Designing a nanobody against a DUF2922 protein

The target is a DUF2922 domain-containing protein from Vagococcus salmoninarum, and the binder is a nanobody.

Target sequence: MGTYSYKIIAMLTDGQEVSFNLESNEEIEEVTEFYRKQLAEGALSVVGSSECFVFPTDKIINLAIRNINSCRRRWGC

Starting nanobody: QVQLVESGGGSVQAGGSLRLSCAASGSTSSIYIIGWFRQAPGKEREGVAALRPSDGRTYYADSVKGRFTVSLDNAKNTVYLQMNSLKPEDTALYYCAAEAWARISRGPSDEIDYWGQGTQVTVSA

Co-folded model of the target and the binder:
């Protein structure tokens, strides 16, 4: 069982970008399905350690899910 | 918000050792990765070593593997960089840096969320 590191990037209708890191045991297909279902329910929720962000689906242009296990460009991988 | 304060820089002869400290304060639970960058005169800032607090995983630049060790004291919210077998080419301004779990930005961003002031390391031949 592997642990995967993902970066989730939401492009918003107002030109802002929300990005967050997710550590998961799920492969990218299951992570993608989780977020697809969340968006179909009407909002994207981002739960942090001390705060939570909620974005209605109609405010999101797209959502990208990137596996970053192999390289973290800024940190000298 | 998070504040990062470095200490422990100085001058040392080649082959010597130094330990840098980075004290983190504020919303430290928001930190996803914390670590060290360095910048030598006339060069771009480069990543040196990093640690992921959630599981302790570490990352190192090839130029420092086997010589430098990054570690975390959770009780003190302090990250250390142990630098052994120092070489003149390690001379640089060393920065503590951190990436947050989440961010909102105008346009694309892959940048570090928090930077310290820097601490100078000078290695004499």

Numbering is sequential along each chain, not by an antibody scheme. The site on the target includes the strand from G15 to E23, nearby strand residues such as K7, V46 and F53, and a loop carrying R72 to W75. All structures and binding changes here are computational predictions, not experimental observations. Each step mutates the incumbent, the best design so far.

1. Is binding gained or reduced with G35P/I112V? Reduced, by prediction. In CDR1, proline presses against target W75, which glycine only grazes. In CDR3, the shorter valine gives up isoleucine's packing on target R74 and W75. The binder's Y32 and I33 also lose contacts with target R72. Either mutation could be responsible, and the starting design remains the incumbent.

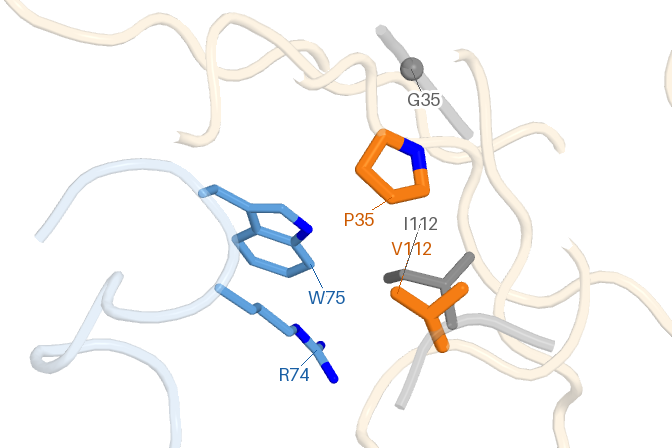
G35P/I112V beside target R74 and W75, with old side chains gray, new ones orange and target residues blue. Each close-up shows one of several predicted models, with close polar atoms joined by dashes; some don't hold up in repeat predictions, and the text doesn't count them.

2. Is the R103S/P108I variant predicted to bind less well than the incumbent? No, about as well. Serine at CDR3 position 103 removes a positive charge near target K7, keeps the backbone pairing with target S19 and adds a hydrogen bond to it. Position 108 only brushes target E17 either way. Small losses elsewhere in CDR3 may offset any benefit, and neither mutation is kept.

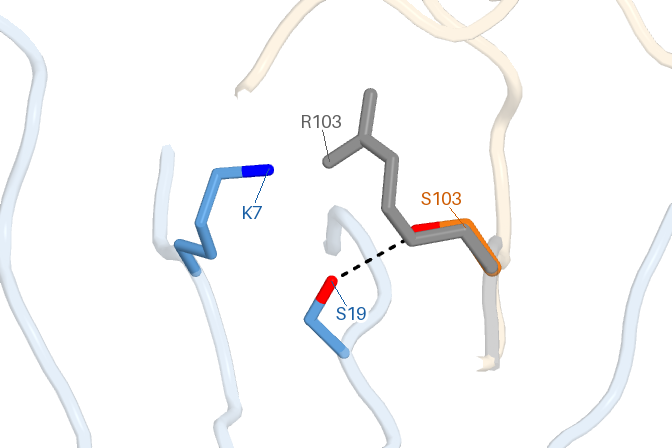
R103S with target K7 and S19.

3. Would R52V be preferred over the incumbent for engaging the target? Yes, it is predicted to bind better. The CDR2 arginine hydrogen-bonds to target S5 and forms a salt bridge with E23, but sits close to the positive R72. Valine makes no lasting contact, and the binder's R57 takes over the bonds to S5 and E23. R57 may simply be better placed for that job. R52V is carried forward.

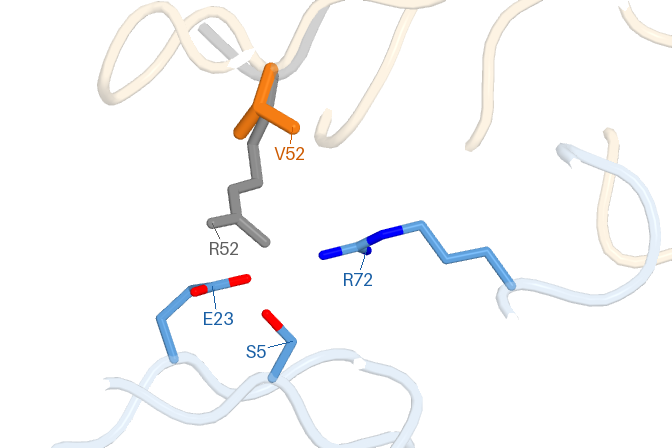
R52V with target S5, E23 and R72.

4. Does R103G give better predicted affinity than the incumbent has? No, poorer. The backbone pairing with target S19 survives, but the binder's W101 loses a hydrogen bond to target N21, and its D110 loses a salt bridge with target R74. Since serine was tolerated here in step 2, glycine's flexibility is a likelier cause than the missing charge.

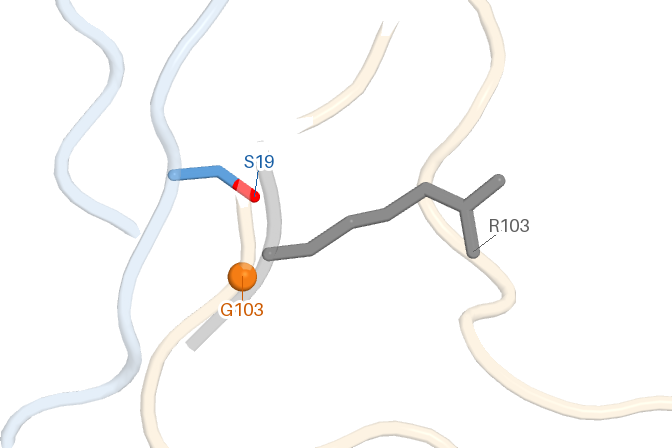
R103G with target S19.

5. Does the model show a gain or a loss in binding with Y32V? A large loss. This CDR1 tyrosine lies against target N21 and E23 and hydrogen-bonds to E23 and R72. Valine, short and without a hydroxyl, keeps only the N21 packing. The binder's W101 also loses contacts with N21, suggesting that the tyrosine helps seat CDR3.

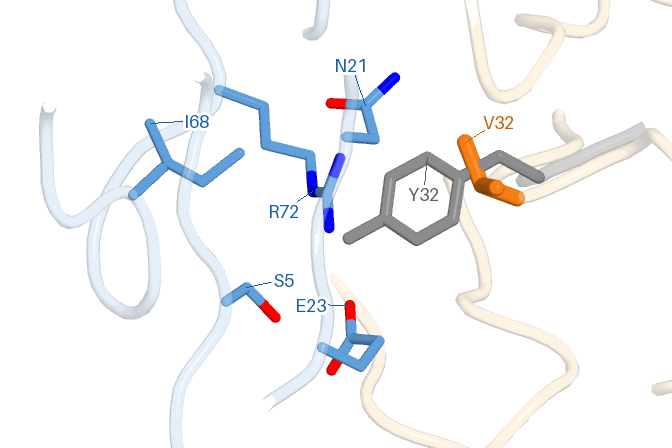
Y32V with target N21, E23 and R72.

6. Is V52R/P53T expected to bind less well than the incumbent? Yes, less well. The restored CDR2 arginine reclaims target S5 and E23 from the binder's R57 and again lies near target R72. Position 53 has no stable contact as proline or threonine. The result fits a reversal of step 3, though threonine's share cannot be separated, and V52 stays.

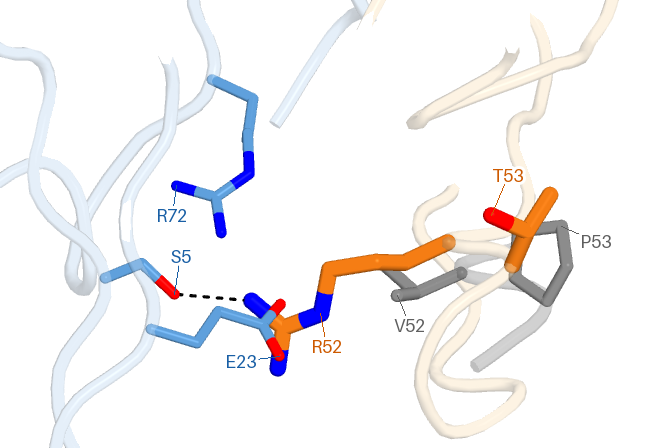
V52R/P53T with target S5, E23 and R72.

7. Would the model prefer I112M for engaging the target? No, it favors the incumbent. Methionine packs on target R74 and W75 as isoleucine does, and the binder gains backbone hydrogen bonds to W75. However, its E99 loses a hydrogen bond to W75, and D110 and E111 lose salt bridges to target R74 and R66. The longer, more flexible side chain may shift this end of CDR3.

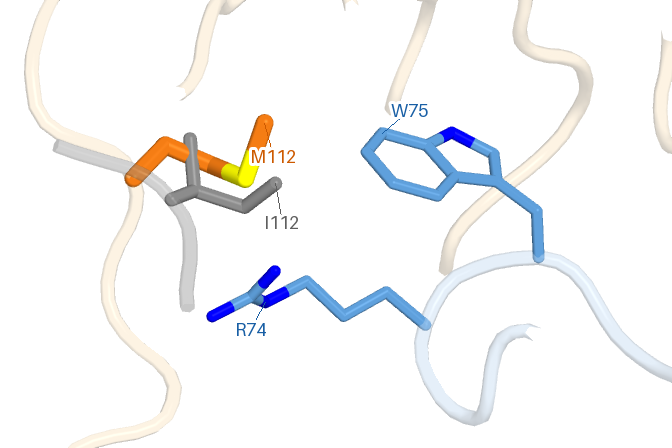
I112M with target R74 and W75.

8. Does W101L improve the predicted affinity? No, it is far poorer. The CDR3 tryptophan covers target N21 and E23 while its backbone hydrogen-bonds to N21. With leucine, the model finds no reliable binding arrangement, so there are no new contacts to compare. The broad ring probably supplies a surface that leucine cannot.

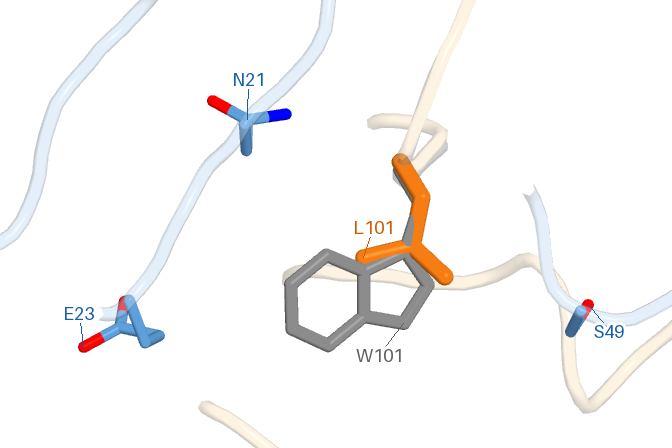
W101L with target N21, E23 and S49.

9. Is predicted binding gained or reduced with S105A? Reduced. Both residues pair their backbone with target E17, yet farther along CDR3, D110 and E111 lose bonds to target R74 and R66. The serine hydroxyl may help shape the loop, but the direct contacts do not explain the result.

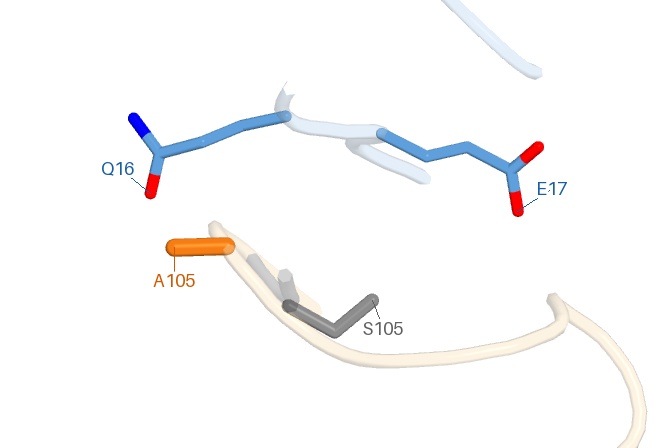
S105A with target Q16 and E17.

10. Does the A102I variant bind less well than the incumbent in the model? No, it binds better. Alanine at this CDR3 position touches target F20, whereas isoleucine reaches V46 and F53. Covering more of this hydrophobic patch plausibly outweighs the loss of some contacts elsewhere in the loop. A102I joins R52V in the incumbent.

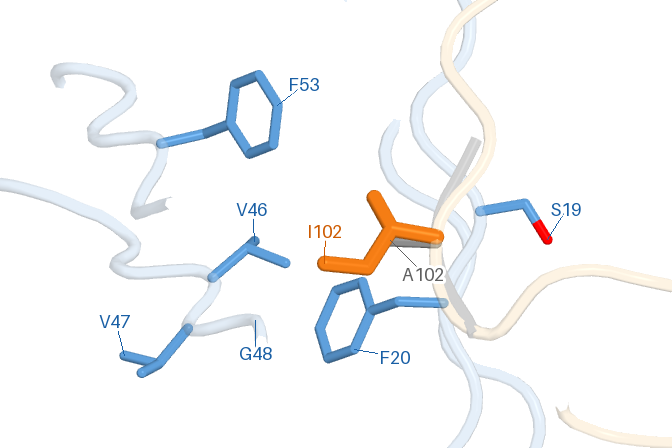
A102I with target F20, V46 and F53.

11. Would Y32N be preferred for engaging the target? No, the incumbent is predicted to bind far better. Asparagine only skims target N21 and R72, giving up the tyrosine's packing and its hydrogen bonds to E23 and R72. The binder's A100 and W101 also lose their backbone bonds to N21. Together with step 5, this suggests that neither a small polar nor a small hydrophobic residue replaces the long ring.

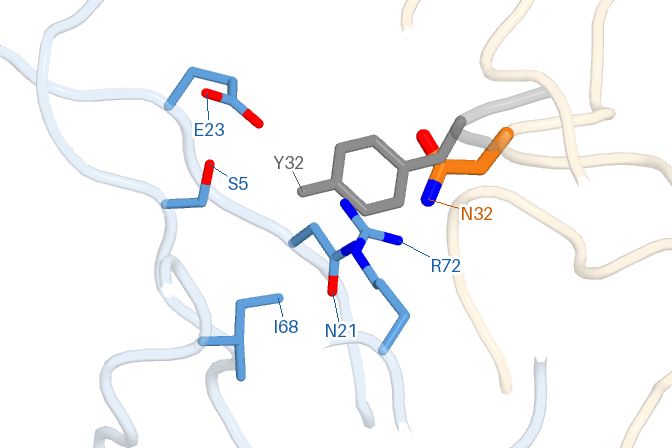
Y32N with target N21, E23 and R72.

12. Does I33A give the binder better computed affinity? No, poorer. Both side chains at this CDR1 position rest on target W75, and some new packing even appears elsewhere. The contacts offer no clear explanation, although alanine presumably covers less of the tryptophan.

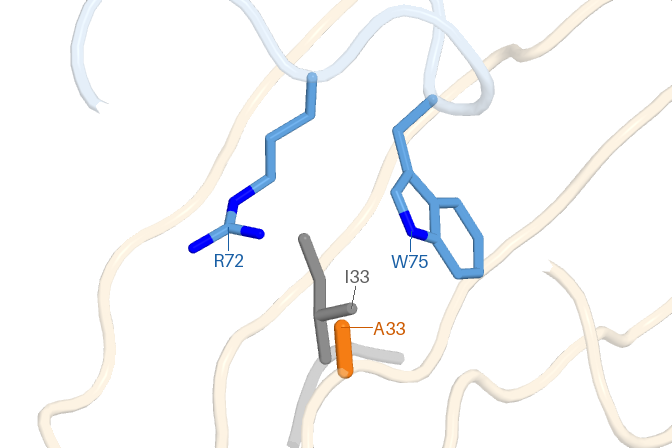
I33A with target R72 and W75.

13. Is modelled binding gained or reduced with I102N? Greatly reduced. Asparagine leaves target V46 and F53 and touches F20, as alanine did. It is close to isoleucine in size, but its amide is costly to bury without hydrogen-bond partners. The patch seems to need nonpolar character as well as bulk.

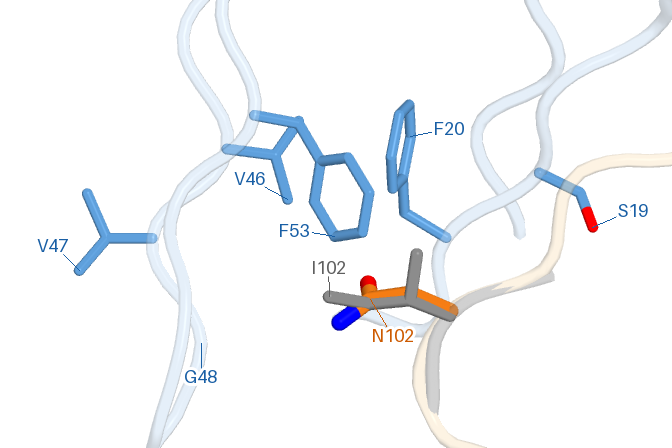
I102N with target F20, V46 and F53.

14. Is the E111W variant predicted to bind less well than the incumbent? Yes, less well. This CDR3 glutamate forms a salt bridge with target R66, while tryptophan spreads over target K7, I9, S19 and R74. The wider contact apparently fails to repay the loss of a negative charge beside so many basic residues.

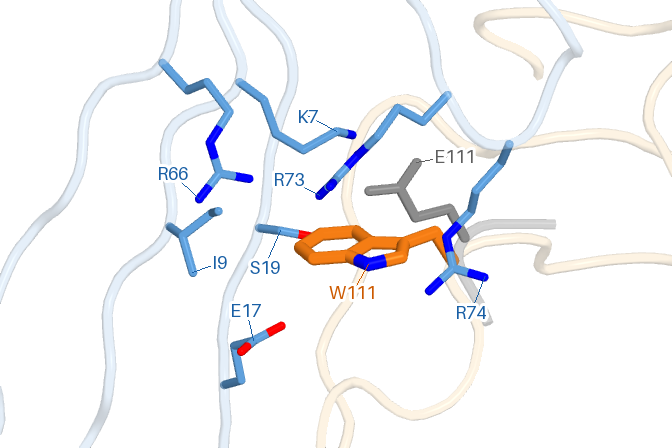
E111W with target K7, I9, S19, R66 and R74.

15. Would S29L/E99K be the preferred binder? No, the prediction strongly favors the incumbent. The variant has no dependable modelled pose. In the incumbent, S29 in CDR1 just grazes target S49, while E99 in CDR3 forms a salt bridge with target K7 and a hydrogen bond to W75. Reversing the charge facing K7 is the likelier culprit, but neither mutation is tested alone.

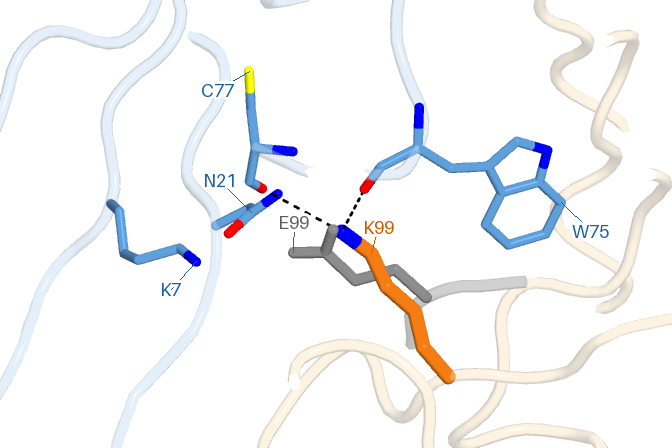
E99K with target K7, N21 and W75.

16. Does S105G raise the expected affinity above the incumbent's? No, it falls sharply. The backbone bond to target E17 persists, but the binder's A100 and W101 lose hydrogen bonds to target N21, and W101 picks up contacts with target V46 and G48. As at position 103, glycine may loosen a stretch that needs to lie steadily along the target strand.

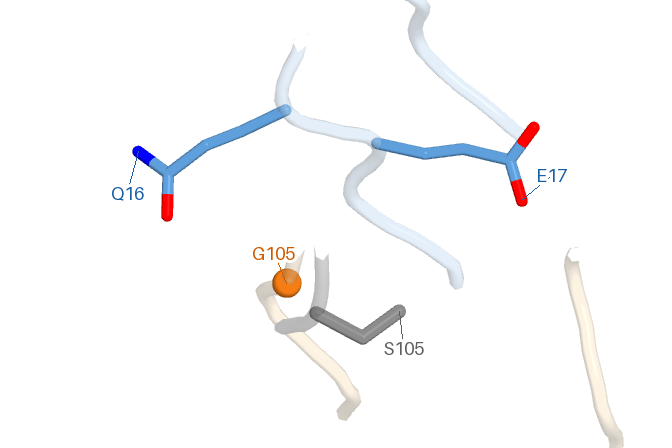
S105G with target Q16 and E17.

17. Is binding predicted to be gained or reduced with W101V? Reduced, by a wide margin. Valine keeps the backbone hydrogen bonds to target N21 but loses the packing on N21 and E23. Later CDR3 residues also lose contacts with target G15, R66 and R74. As with leucine, a smaller aliphatic side chain appears unable to stand in for the ring.

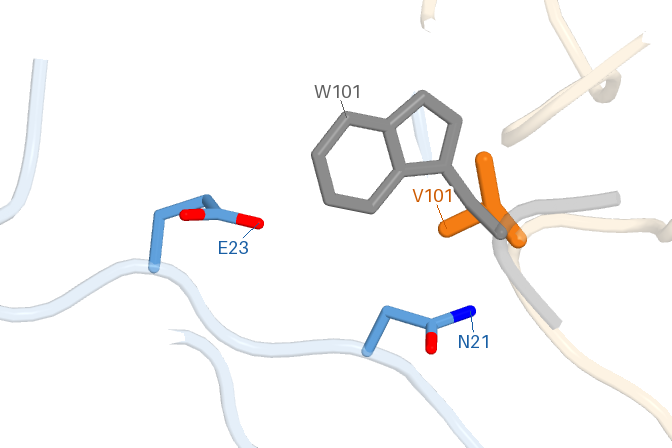
W101V with target N21 and E23.

18. Does the model have S29E/P53T binding less well than the incumbent? No, it binds better. The CDR1 glutamate lightly touches target S49 and S50, and the CDR2 threonine has no lasting contact. Elsewhere, the binder's I102 adds packing on target F20, and its E99 on target W75. The benefit may be indirect and cannot be assigned to either mutation. Both are carried forward.

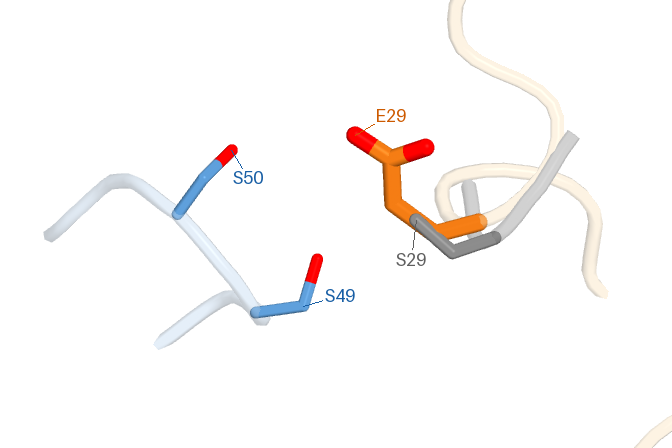
S29E with target S49 and S50.

19. Would G35T be preferred over the incumbent for engaging the target? No, the incumbent is predicted to bind far better. Threonine packs on target W75, but the binder's I33 loses its own contact there, and Y32 loses its hydrogen bond to target R72. That bond also disappeared with proline in step 1, so a side chain here may crowd W75 and displace the target's loop.

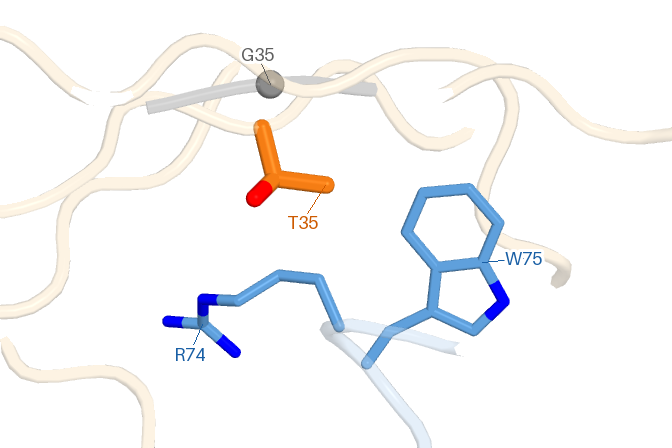
G35T with target R74 and W75.

The best design overall comes from step 18 and carries S29E/R52V/P53T/A102I. It is predicted to bind far better than the starting nanobody, and the model is confident in its interface.

Final nanobody: QVQLVESGGGSVQAGGSLRLSCAASGSTESIYIIGWFRQAPGKEREGVAALVTSDGRTYYADSVKGRFTVSLDNAKNTVYLQMNSLKPEDTALYYCAAEAWIRISRGPSDEIDYWGQGTQVTVSA

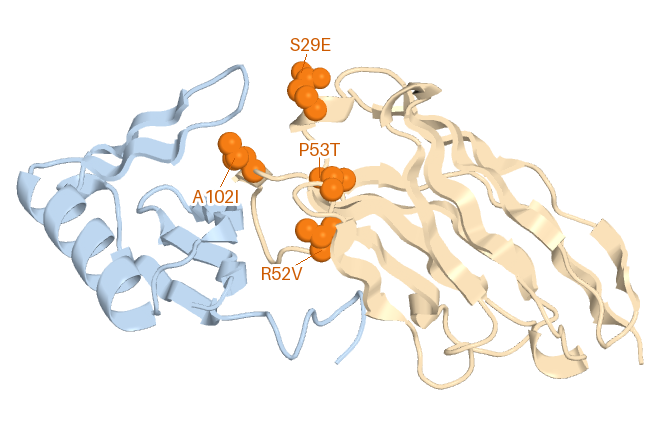
The final complex, with the target pale blue, the binder pale orange and side chains that differ from the start as orange spheres.

What, then, does this target want? The predictions favor a CDR3 that pairs its backbone with target E17, S19 and N21, with serine kept at binder position 105 and no glycine there or at 103. They favor large aromatics, the binder's Y32 and W101, over target N21 and E23. They also favor a sizeable nonpolar side chain at binder position 102, working beside I104 on the patch formed by target V18, F20, V46 and F53.

Around target W75, the preferred binder keeps isoleucine at 33 and 112 and leaves room with glycine at 35. It meets the target's basic residues with the acidic E99, D110 and E111, and has valine at 52, leaving R57 to engage target S5 and E23. E29 and T53 are supported only as a pair. The predictions argue against shrinking the aromatics, putting a polar group in the hydrophobic patch, crowding W75, or trading away acidic residues for extra contact.